# An antibody Fv against a gamma-butyrobetaine hydroxylase-like domain

The target was a Fibrobacterota protein containing a gamma-butyrobetaine hydroxylase-like N-terminal domain, and the sequence used may cover just one domain. The site spanned several strands and neighboring loops, mixing charged side chains with nonpolar surface. All structures and outcomes described here were computed, and none was measured in an experiment.

Target sequence: MLQPKKFFRTPDGKLGVEWNDGTRGACSIRDLRCACPCALCVDEHTGVKTLDDSTVSNDIKLVKVQSVGRYAATLSFSDGHSSGIYPYDKLKDLTDLG

Starting antibody Fv: VH: QVQLQESGPGLVKPSETLSLTCTVSGFSVSSNDLHWVRQAPGKGLEWLGVIYQGGFPNYNTPFTSRLTISVDTSKNQFSLKLSSVTAADTAVYYCAREEDDLIAHWGQGTLVTVSS VL: EIVLTQSPDFQSVTPKEKVTITCRASQDVEEWLHWYQQKPDQSPKLLIKHVSTLESGIPSRFSGSGSGTDFTLTINSLEAEDAATYYCQQDDFEAATFGQGTKLEIK

Folding the sequences together gives this model.
């Protein structure tokens, strides 16, 4: 079962993740924000992205990472957005170099 | 040149609201992440919170119920309000500007005393 | 919450000596550890960023080292104007945190 061992900031300001299989990946904060899976950013019935990426600042920051059970994390951003639950398989895909 | 200056009453009564303003020059409050830090007499530095570009704050946990940080873009100022103060809130209060994700530019600080 | 513990709290020092101040983090902070100097009656001043990079205008007698949870500020050949309180600071995804401070006084 894939789970994060550690979340950290990379030297270039990305979210880094070290996984329980010993691998590491990273994703820019803006890419994480633009990939938010919540109902405000993606229509939950059609799966169509509704977030307009141009509304997300290039200077967006990650404020907090919190585990939700054993399968996902919530990410909170400096634009006040905190409603996204990122399953670890999605987070793995995002942090594997894109 | 970047400058920040704190202003406000130097004396506040217990249970009232401490209110400070930071006036800045050399940059826009709307394009910067802006911090408040305090230091009780003879004590260390205590981070209170930040207001990010776009006007969203993040407060240090002990202060989440009492602290408000806000921005006035028309005056190029940002402010701190701390409600229900006690003697424990007596401190020098600093406003500061972030540069390259670091708290790099500090005001001179202003002493606020909480006393009857 | 990440706690930063500095050692010593206070040190009486002689000019031209080498001074070492330590900072221990309660968890791994990678390279997100910085040092501030605060002279008496002055605002804090950023001294060293990202463990070891001197801020512009800071004398080369200051250096920083460490990794993970254990970090060191070194002053090689102390000068009288270095009498100050020194704080380590970390910034992760949550609140910024300062150590409790290390005060250096000239003997």
């Amino acid at each position: 079962m894939l789970q994060p061992k550690k979340f950290f900031r990379t030297p270039d300001g990305k979210l880094g993740v070290e996984w329980n299989d010993g691998t590491r990946g990273a994703c820019s904060i803006r890419d994480l924000r633009c990939a938010c899976p919540c109902a405000l950013c993606v229509d939950e019935h059609t799966g169509v992205k509704t977030l307009d990426d141009s509304t997300v600042s290039n200077d967006i920051k990650l404020v907090k990472v919190q585990s939700v059970g054993r399968y996902a994390a919530t990410l909170s951003f400096s634009d006040g957005h905190s409603s996204g639950i990122y399953p670890y398989d999605k987070l793995k895909d995002l942090t594997d170099l894109g | 040149q970047v400058q920040l200056q704190e202003s406000g009453p130097g004396l506040v009564k217990p249970s009232e609201t401490l209110s400070l303003t930071c006036t800045v020059s050399g940059f826009s409050v709307s394009s910067n992440d802006l911090h408040w830090v305090r230091q009780a007499p003879g004590k260390g530095l205590e981070w209170l919170g930040v207001i990010y570009q776009g006007g969203f704050p993040n407060y240090n946990t002990p202060f989440t119920s009492r602290l408000t940080i806000s921005v006035d873009t028309s005056k190029n100022q940002f402010s701190l309000k701390l409600s229900s103060v006690t003697a424990a809130d007596t401190a020098v209060y600093y406003c500061a500007r972030e540069e390259d994700d670091l708290i790099a530019h500090w005001g001179q600080g202003t002493l606020v005393t909480v006393s009857s | 919450e990440i706690v930063l513990t500095q050692s010593p709290d206070f040190q009486s020092v002689t000019p031209k000596e080498k001074v070492t101040i330590t900072c221990r983090a309660s968890q791994d902070v990678e390279e997100w550890l910085h040092w501030y100097q605060q002279k008496p009656d002055q605002s804090p001043k950023l001294l060293i960023k990202h463990v070891s990079t001197l801020e512009s205008g800071i004398p080369s007698r200051f250096s920083g080292s460490g990794s993970g949870t254990d970090f060191t500020l070194t002053i090689n050949s102390l000068e009288a104007e270095d009498a100050a309180t020194y704080y380590c600071q970390q910034d992760d995804f949550e609140a910024a945190t300062f150590g409790q401070g290390t005060k250096l006084e000239i003997k």

Binder residues are labeled HC for heavy chain or LC for light chain, and unlabeled residues belong to the target. Numbering is sequential along each chain, not by an antibody scheme.

In the starting model, acidic binder residues paired with the target's K6, R9 and K61, while aromatic rings from both chains covered the nearby surface. Each trial was compared with the baseline, the best design up to that point, and its changes were kept only if they improved on it.

## The HC loops and the surface around R9

Trial 1 combined HC D33R and HC F56D, a large step backward in predicted binding. HC D33 had formed a salt bridge with K61, and HC F56 had rested on S78, D79 and G80. The variant could not be placed reliably, so its contacts were unknown. Repulsion was a plausible cause, since the old pose would put arginine near K61 and aspartate near D79, but neither change was tested alone.

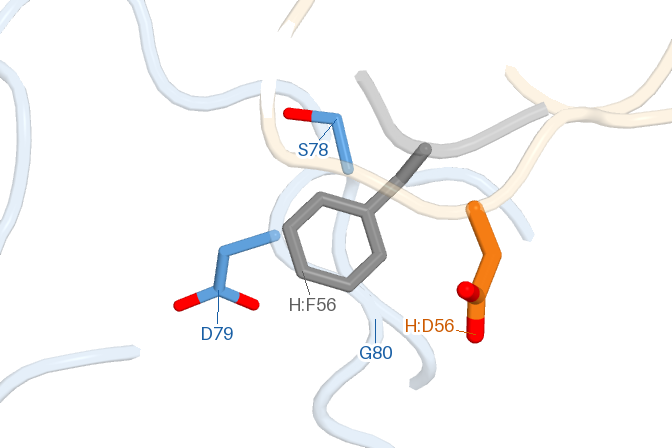
HC F56D near S78, D79 and G80, with the variant laid onto the earlier pose, the old side chain in gray, the new one in orange and target residues in blue. In every panel, a dashed line is a polar contact in that particular model; only those that persist from model to model count as bonds in the text.

Carrying LC E31F and LC W32E in trial 2, the binder was expected to attach far less firmly. LC E31 had touched P11, while LC W32 had lain along R9, T10 and P11 and hydrogen-bonded to the backbone of R9. Again, no dependable pose emerged. Replacing both neighbors may have spoiled the fit around P11, though the blame could not be divided.

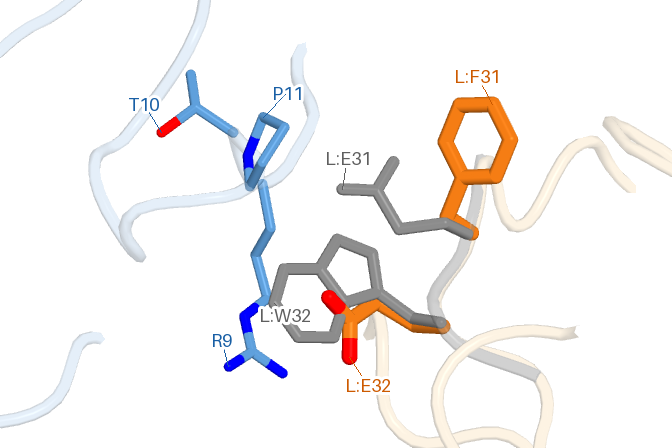
LC W32E and LC E31F beside R9, T10 and P11, with the variant laid onto the earlier pose.

According to the prediction, HC F56Q and HC N58K in trial 3 left the binder about as good at holding the target. The glutamine still met S78 and G80 but no longer D79, and the lysine touched V63 as the asparagine had. Some LC hydrogen bonds to R9 disappeared, while links to T10 and R24 formed. An aromatic ring at HC 56 thus seemed dispensable, at least in this pairing. The baseline stayed unchanged.

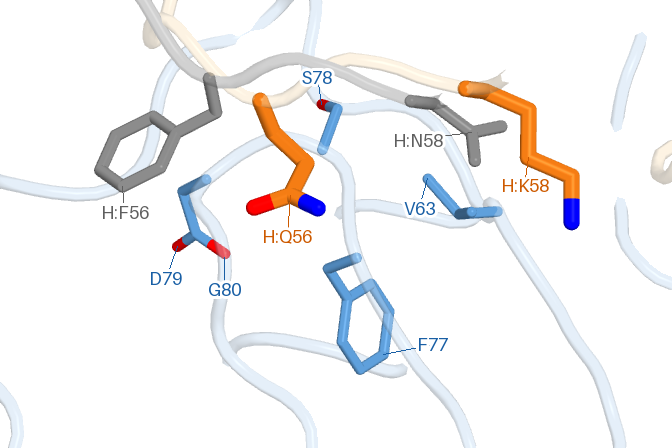
HC F56Q and HC N58K with V63 and the stretch from F77 to G80.

Trial 4 made a single change, HC D101Y, and predicted binding improved on the baseline. The aspartate had formed salt bridges with R9 and K61. The tyrosine lay against both and reached G13, and the backbone of LC D92 gained a hydrogen bond to R9. Arginine and lysine have long hydrocarbon stems, so a ring covering them may have been worth more than another acid in an already acidic binding surface. HC D101Y was carried forward.

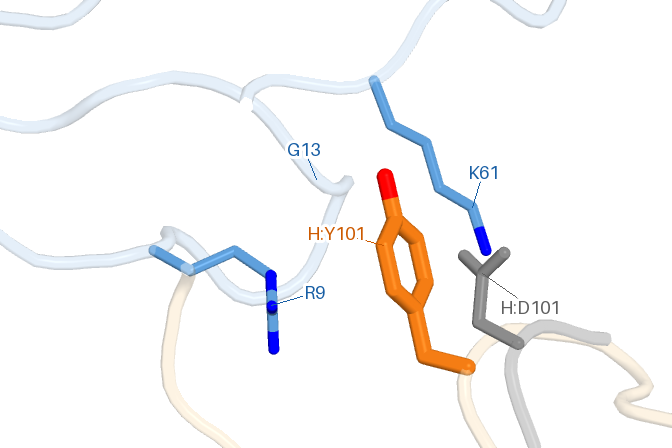
HC D101Y among R9, G13 and K61.

With LC W32S and LC D92E, the trial 5 binder was predicted to attach much less firmly. Previously, the tryptophan had covered R9 through P11 and the backbone of LC D92 had bonded to R9. The variant adopted a different pose, where the serine only grazed K5 and the glutamate brushed Q3 and N20. Together, the changes apparently removed support for the original orientation.

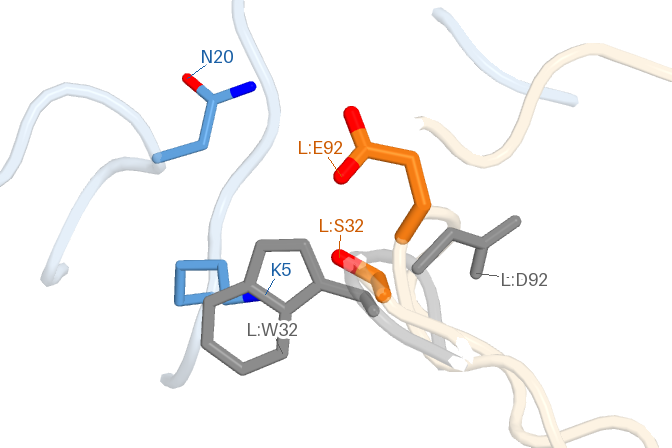
LC W32S and LC D92E near K5 and N20, with the old binder laid onto the new pose.

LC D92Q alone, in trial 6, made the modelled binder no clearly better or worse at holding the target. Where the aspartate had bonded to R9 through its own backbone, the glutamine leaned on R9 and bonded to that residue's backbone. LC D91 lost its salt bridge to R9, and LC W32 gained a bond to the backbone of T10. These exchanges may have canceled out, and the change was not kept.

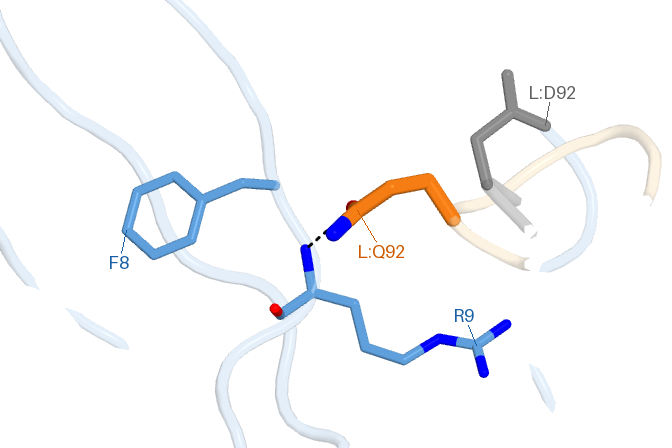
LC D92Q next to F8 and R9.

## The V63 patch and the partners of R9

Trial 7 paired HC Y52F with LC D91N, an improvement over the baseline in computed binding. Without its hydroxyl, the HC 52 ring still sat against K61, V63 and S78. LC 91 traded its salt bridge with R9 for a hydrogen bond from its backbone. Nearby, LC E94 left V63's backbone and K64 to pair with R9 and touch K61, so the arginine still had an acidic partner. Either the less polar ring or this rearrangement could have helped. Both changes entered the baseline.

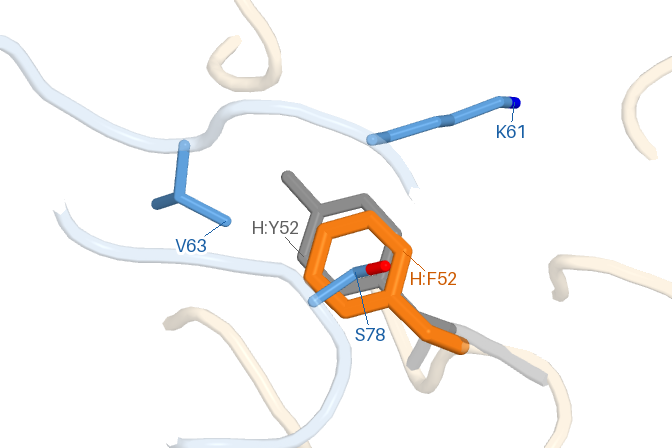
HC Y52F against K61, V63 and S78.

Carrying HC N58V and LC W32D in trial 8, the binder was expected to attach more firmly. The valine kept the contact with V63, offering it a nonpolar neighbor. The aspartate replaced the tryptophan's contacts at R9 and P11 with a salt bridge to R9, while HC Y101 gained hydrogen bonds to R9 and the backbone of D12. Both changes were kept, with their shares of the gain unknown.

Tryptophan was therefore not essential at LC 32. Aspartate may have met R9 better than glutamate or serine could, but those earlier trials also had different companion changes and baselines.

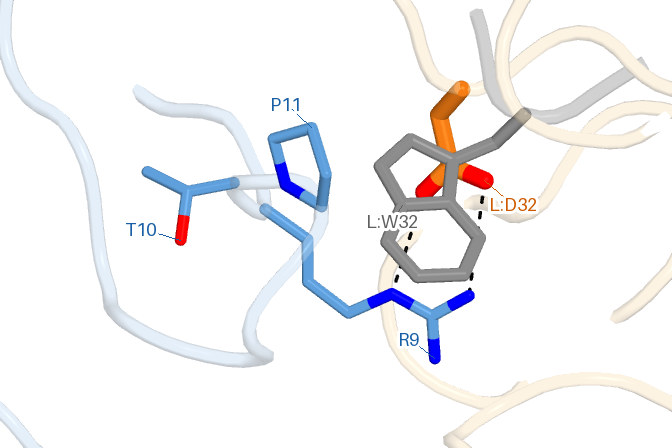
LC W32D alongside R9, T10 and P11.

In trial 9, HC D33S and LC F93L made the binder far worse at holding the target, according to the prediction. The serine retained a hydrogen bond to K61 in place of a salt bridge. LC F93 had nestled among F7, F8, R9, L15, L62, V63 and V65, whereas the leucine kept the backbone bond to R9 and otherwise met only K64. Vacating that largely nonpolar patch was probably costly, though the lost charge pair could also have mattered.

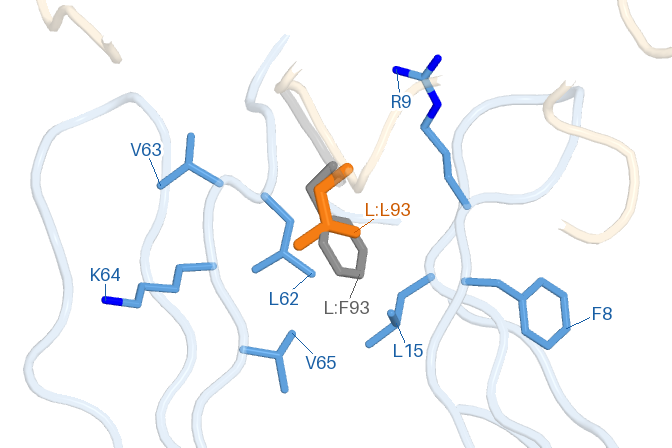
LC F93L with F8, R9, L15 and the stretch from L62 to V65.

Trial 10 restored a hydroxyl through HC F52Y, a step backward in predicted binding. Both rings contacted K61, V63 and S78, but with tyrosine, HC Y101 and LC N91 lost their hydrogen bonds to R9. The hydroxyl may have been awkward to accommodate and shifted the binder. This isolated reversal suggested that phenylalanine had contributed to the gain in trial 7.

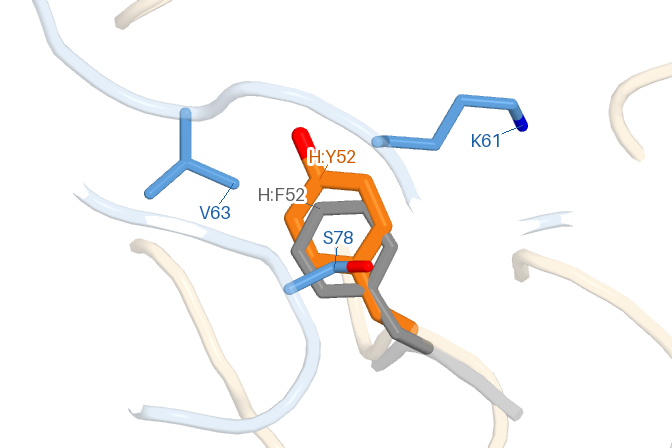
HC F52Y beside K61, V63 and S78.

With LC E30M and LC N91W in trial 11, the binder was computed to attach far less firmly. The methionine stayed against K6 and F8 but could not reproduce the glutamate's salt bridges to K6 and R24. The tryptophan offered R9 only a backbone hydrogen bond, where the asparagine had both bonded to it and rested on it. HC Y101 also lost its bonds to R9 and D12. Lost charge pairing, added bulk or both presumably outweighed any relief from removing an acid near E18.

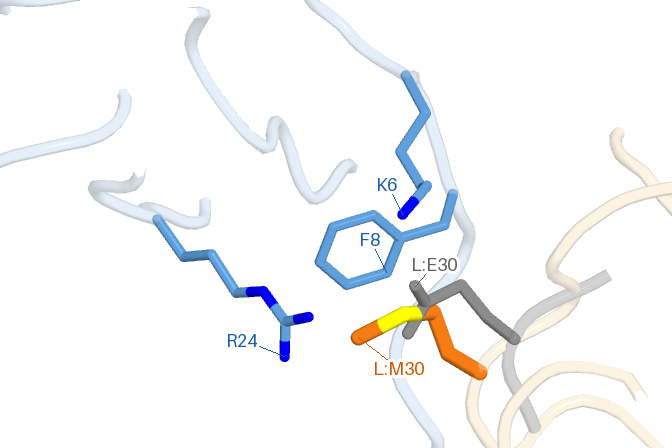
LC E30M with K6, F8 and R24.

The prediction for trial 12 was that HC F52I made the binder worse at holding the target. Isoleucine kept K61 and S78 but lost V63, which HC F56 now touched. Farther away, the LC D32 salt bridge and LC N91 hydrogen bond to R9 disappeared. Being nonpolar was apparently not enough at HC 52, where a flat ring without a hydroxyl seemed to fit best.

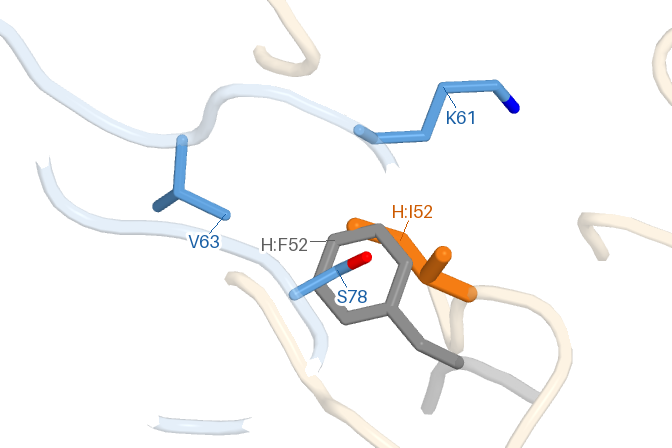
HC F52I near K61, V63 and S78.

## The loops around D12 and D79

Trial 13 brought together HC Y101N and LC D28S, and modelled binding fell below the baseline. The asparagine preserved the backbone hydrogen bond to R9 but gave up the tyrosine's contacts with D12, G13 and K61. The serine only skimmed K6, with which LC D28 had formed a salt bridge. Each change removed interactions, so either could have explained the decline.

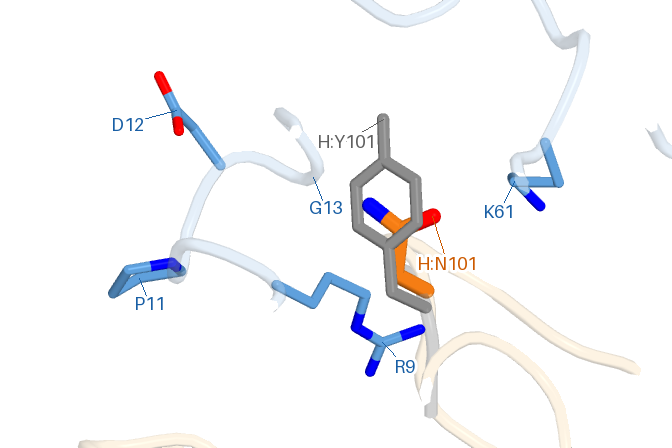
HC Y101N among R9, P11, D12, G13 and K61.

Carrying HC F56Y and LC E94Q, the trial 14 binder was expected to attach less firmly. The tyrosine met S78 and G80 but not D79, and the glutamine stayed against K61 while losing the salt bridge to R9. Since the D79 contact had gone without a net penalty in trial 3, the missing charge was the likelier cause, although this pair could not establish that.

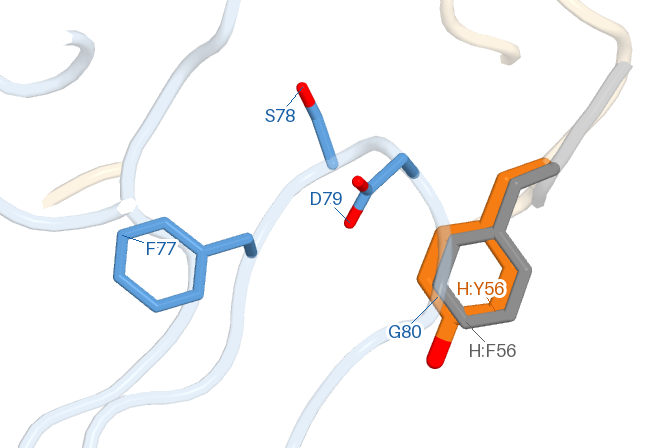
HC F56Y beside F77, S78, D79 and G80.

HC Q53H and HC Y101K, in trial 15, were predicted to make the binder much worse at holding the target. The histidine touched D59 just as the glutamine had. The lysine retained G13 and the backbone bond to R9 but lost D12 and K61, and LC N91 no longer bonded to R9. A positive charge close to R9 and K61 may have added repulsion to the loss of the ring, though a cost from the histidine remained possible.

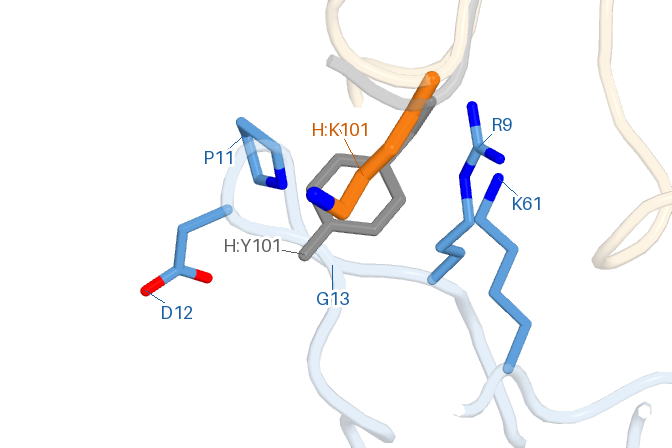
HC Y101K with R9, P11, D12, G13 and K61.

## The LC contacts at K6 and R9

Trial 16 combined LC D28A and LC E31R, a large setback for predicted binding. The alanine lost the salt bridge to K6. LC E31 had only grazed P11, and the arginine found no lasting partner. HC Y101 also lost its bonds to R9 and D12. Making this loop less negative may have weakened its attraction to the basic site, but the local contacts did not fully explain the size of the drop.

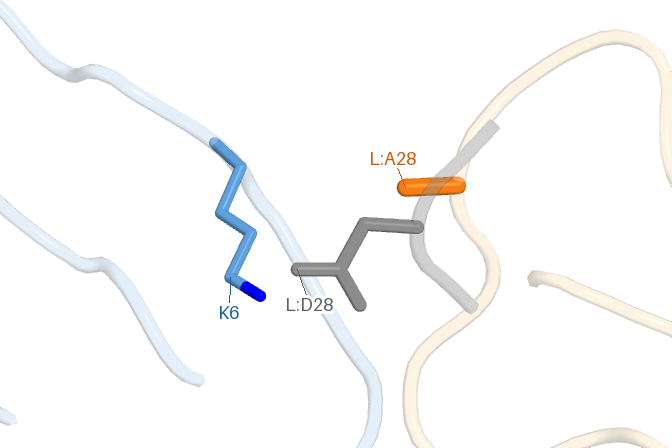
LC D28A and the target's K6.

With LC D28S and LC N91D in trial 17, the binder was expected to attach far less firmly. The serine again gave up the salt bridge to K6. The aspartate formed one with R9 in place of the asparagine's hydrogen bond, yet HC Y101 lost its bonds to R9 and D12, and LC F93 lost touch with F7. With LC D32 and LC E94 already serving R9, another acid may have been one too many. That reading agreed with trial 7, although LC 91 was never changed alone.

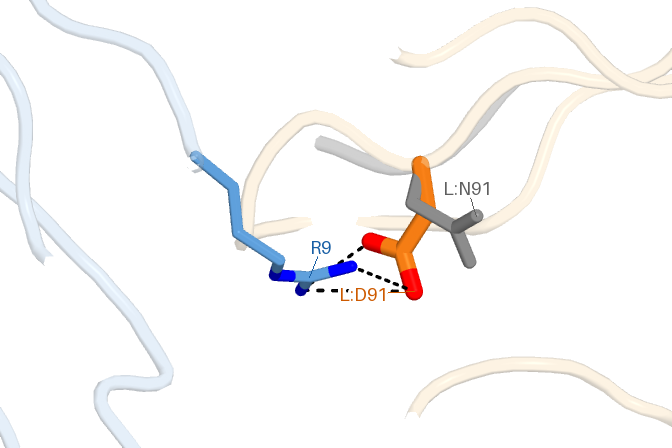
LC N91D and the target's R9.

## The interface as a whole

The best design was the one from trial 8, carrying HC Y52F, HC N58V, HC D101Y, LC W32D and LC D91N. Its predicted binding was far better than that of the start, and its interface was modelled with confidence.

Final antibody Fv: VH: QVQLQESGPGLVKPSETLSLTCTVSGFSVSSNDLHWVRQAPGKGLEWLGVIFQGGFPVYNTPFTSRLTISVDTSKNQFSLKLSSVTAADTAVYYCAREEDYLIAHWGQGTLVTVSS VL: EIVLTQSPDFQSVTPKEKVTITCRASQDVEEDLHWYQQKPDQSPKLLIKHVSTLESGIPSRFSGSGSGTDFTLTINSLEAEDAATYYCQQNDFEAATFGQGTKLEIK

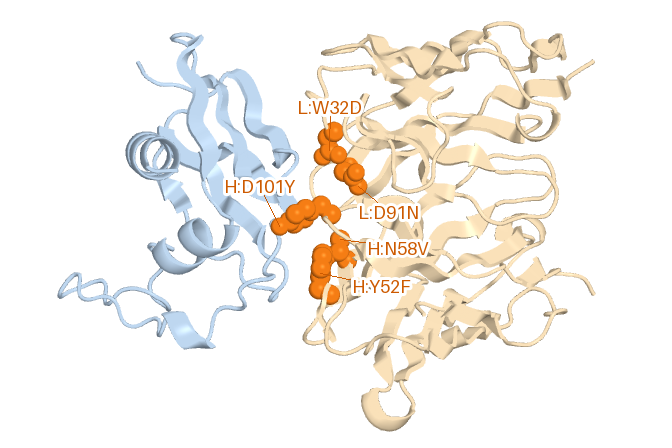
The whole final complex, with the target in pale blue, the binder in pale orange and side chains that differ from the start as orange spheres.

The predictions favored well-placed acids opposite the target's basic residues: HC D33 and HC E98 for K61, LC D32 and LC E94 for R9, and LC D28 and LC E30 for K6, with LC E30 also reaching R24. Beside those charges, neutral asparagine appeared to suit LC 91.

They also favored rings at particular positions. The clearest evidence, from single changes, supported tyrosine at HC 101, which lay against D12, G13 and K61, and phenylalanine at HC 52, against K61, V63 and S78. Paired changes pointed less directly to phenylalanine at LC 93 for the patch around F8, L15 and L62. HC 56, HC 58 and LC 92 seemed more tolerant.

The changes to avoid, by these predictions, were replacing those favored rings, adding a hydroxyl at HC 52, stripping the acids that faced K6, putting positive charge near R9 or K61, and crowding LC 91 with bulk or another acid.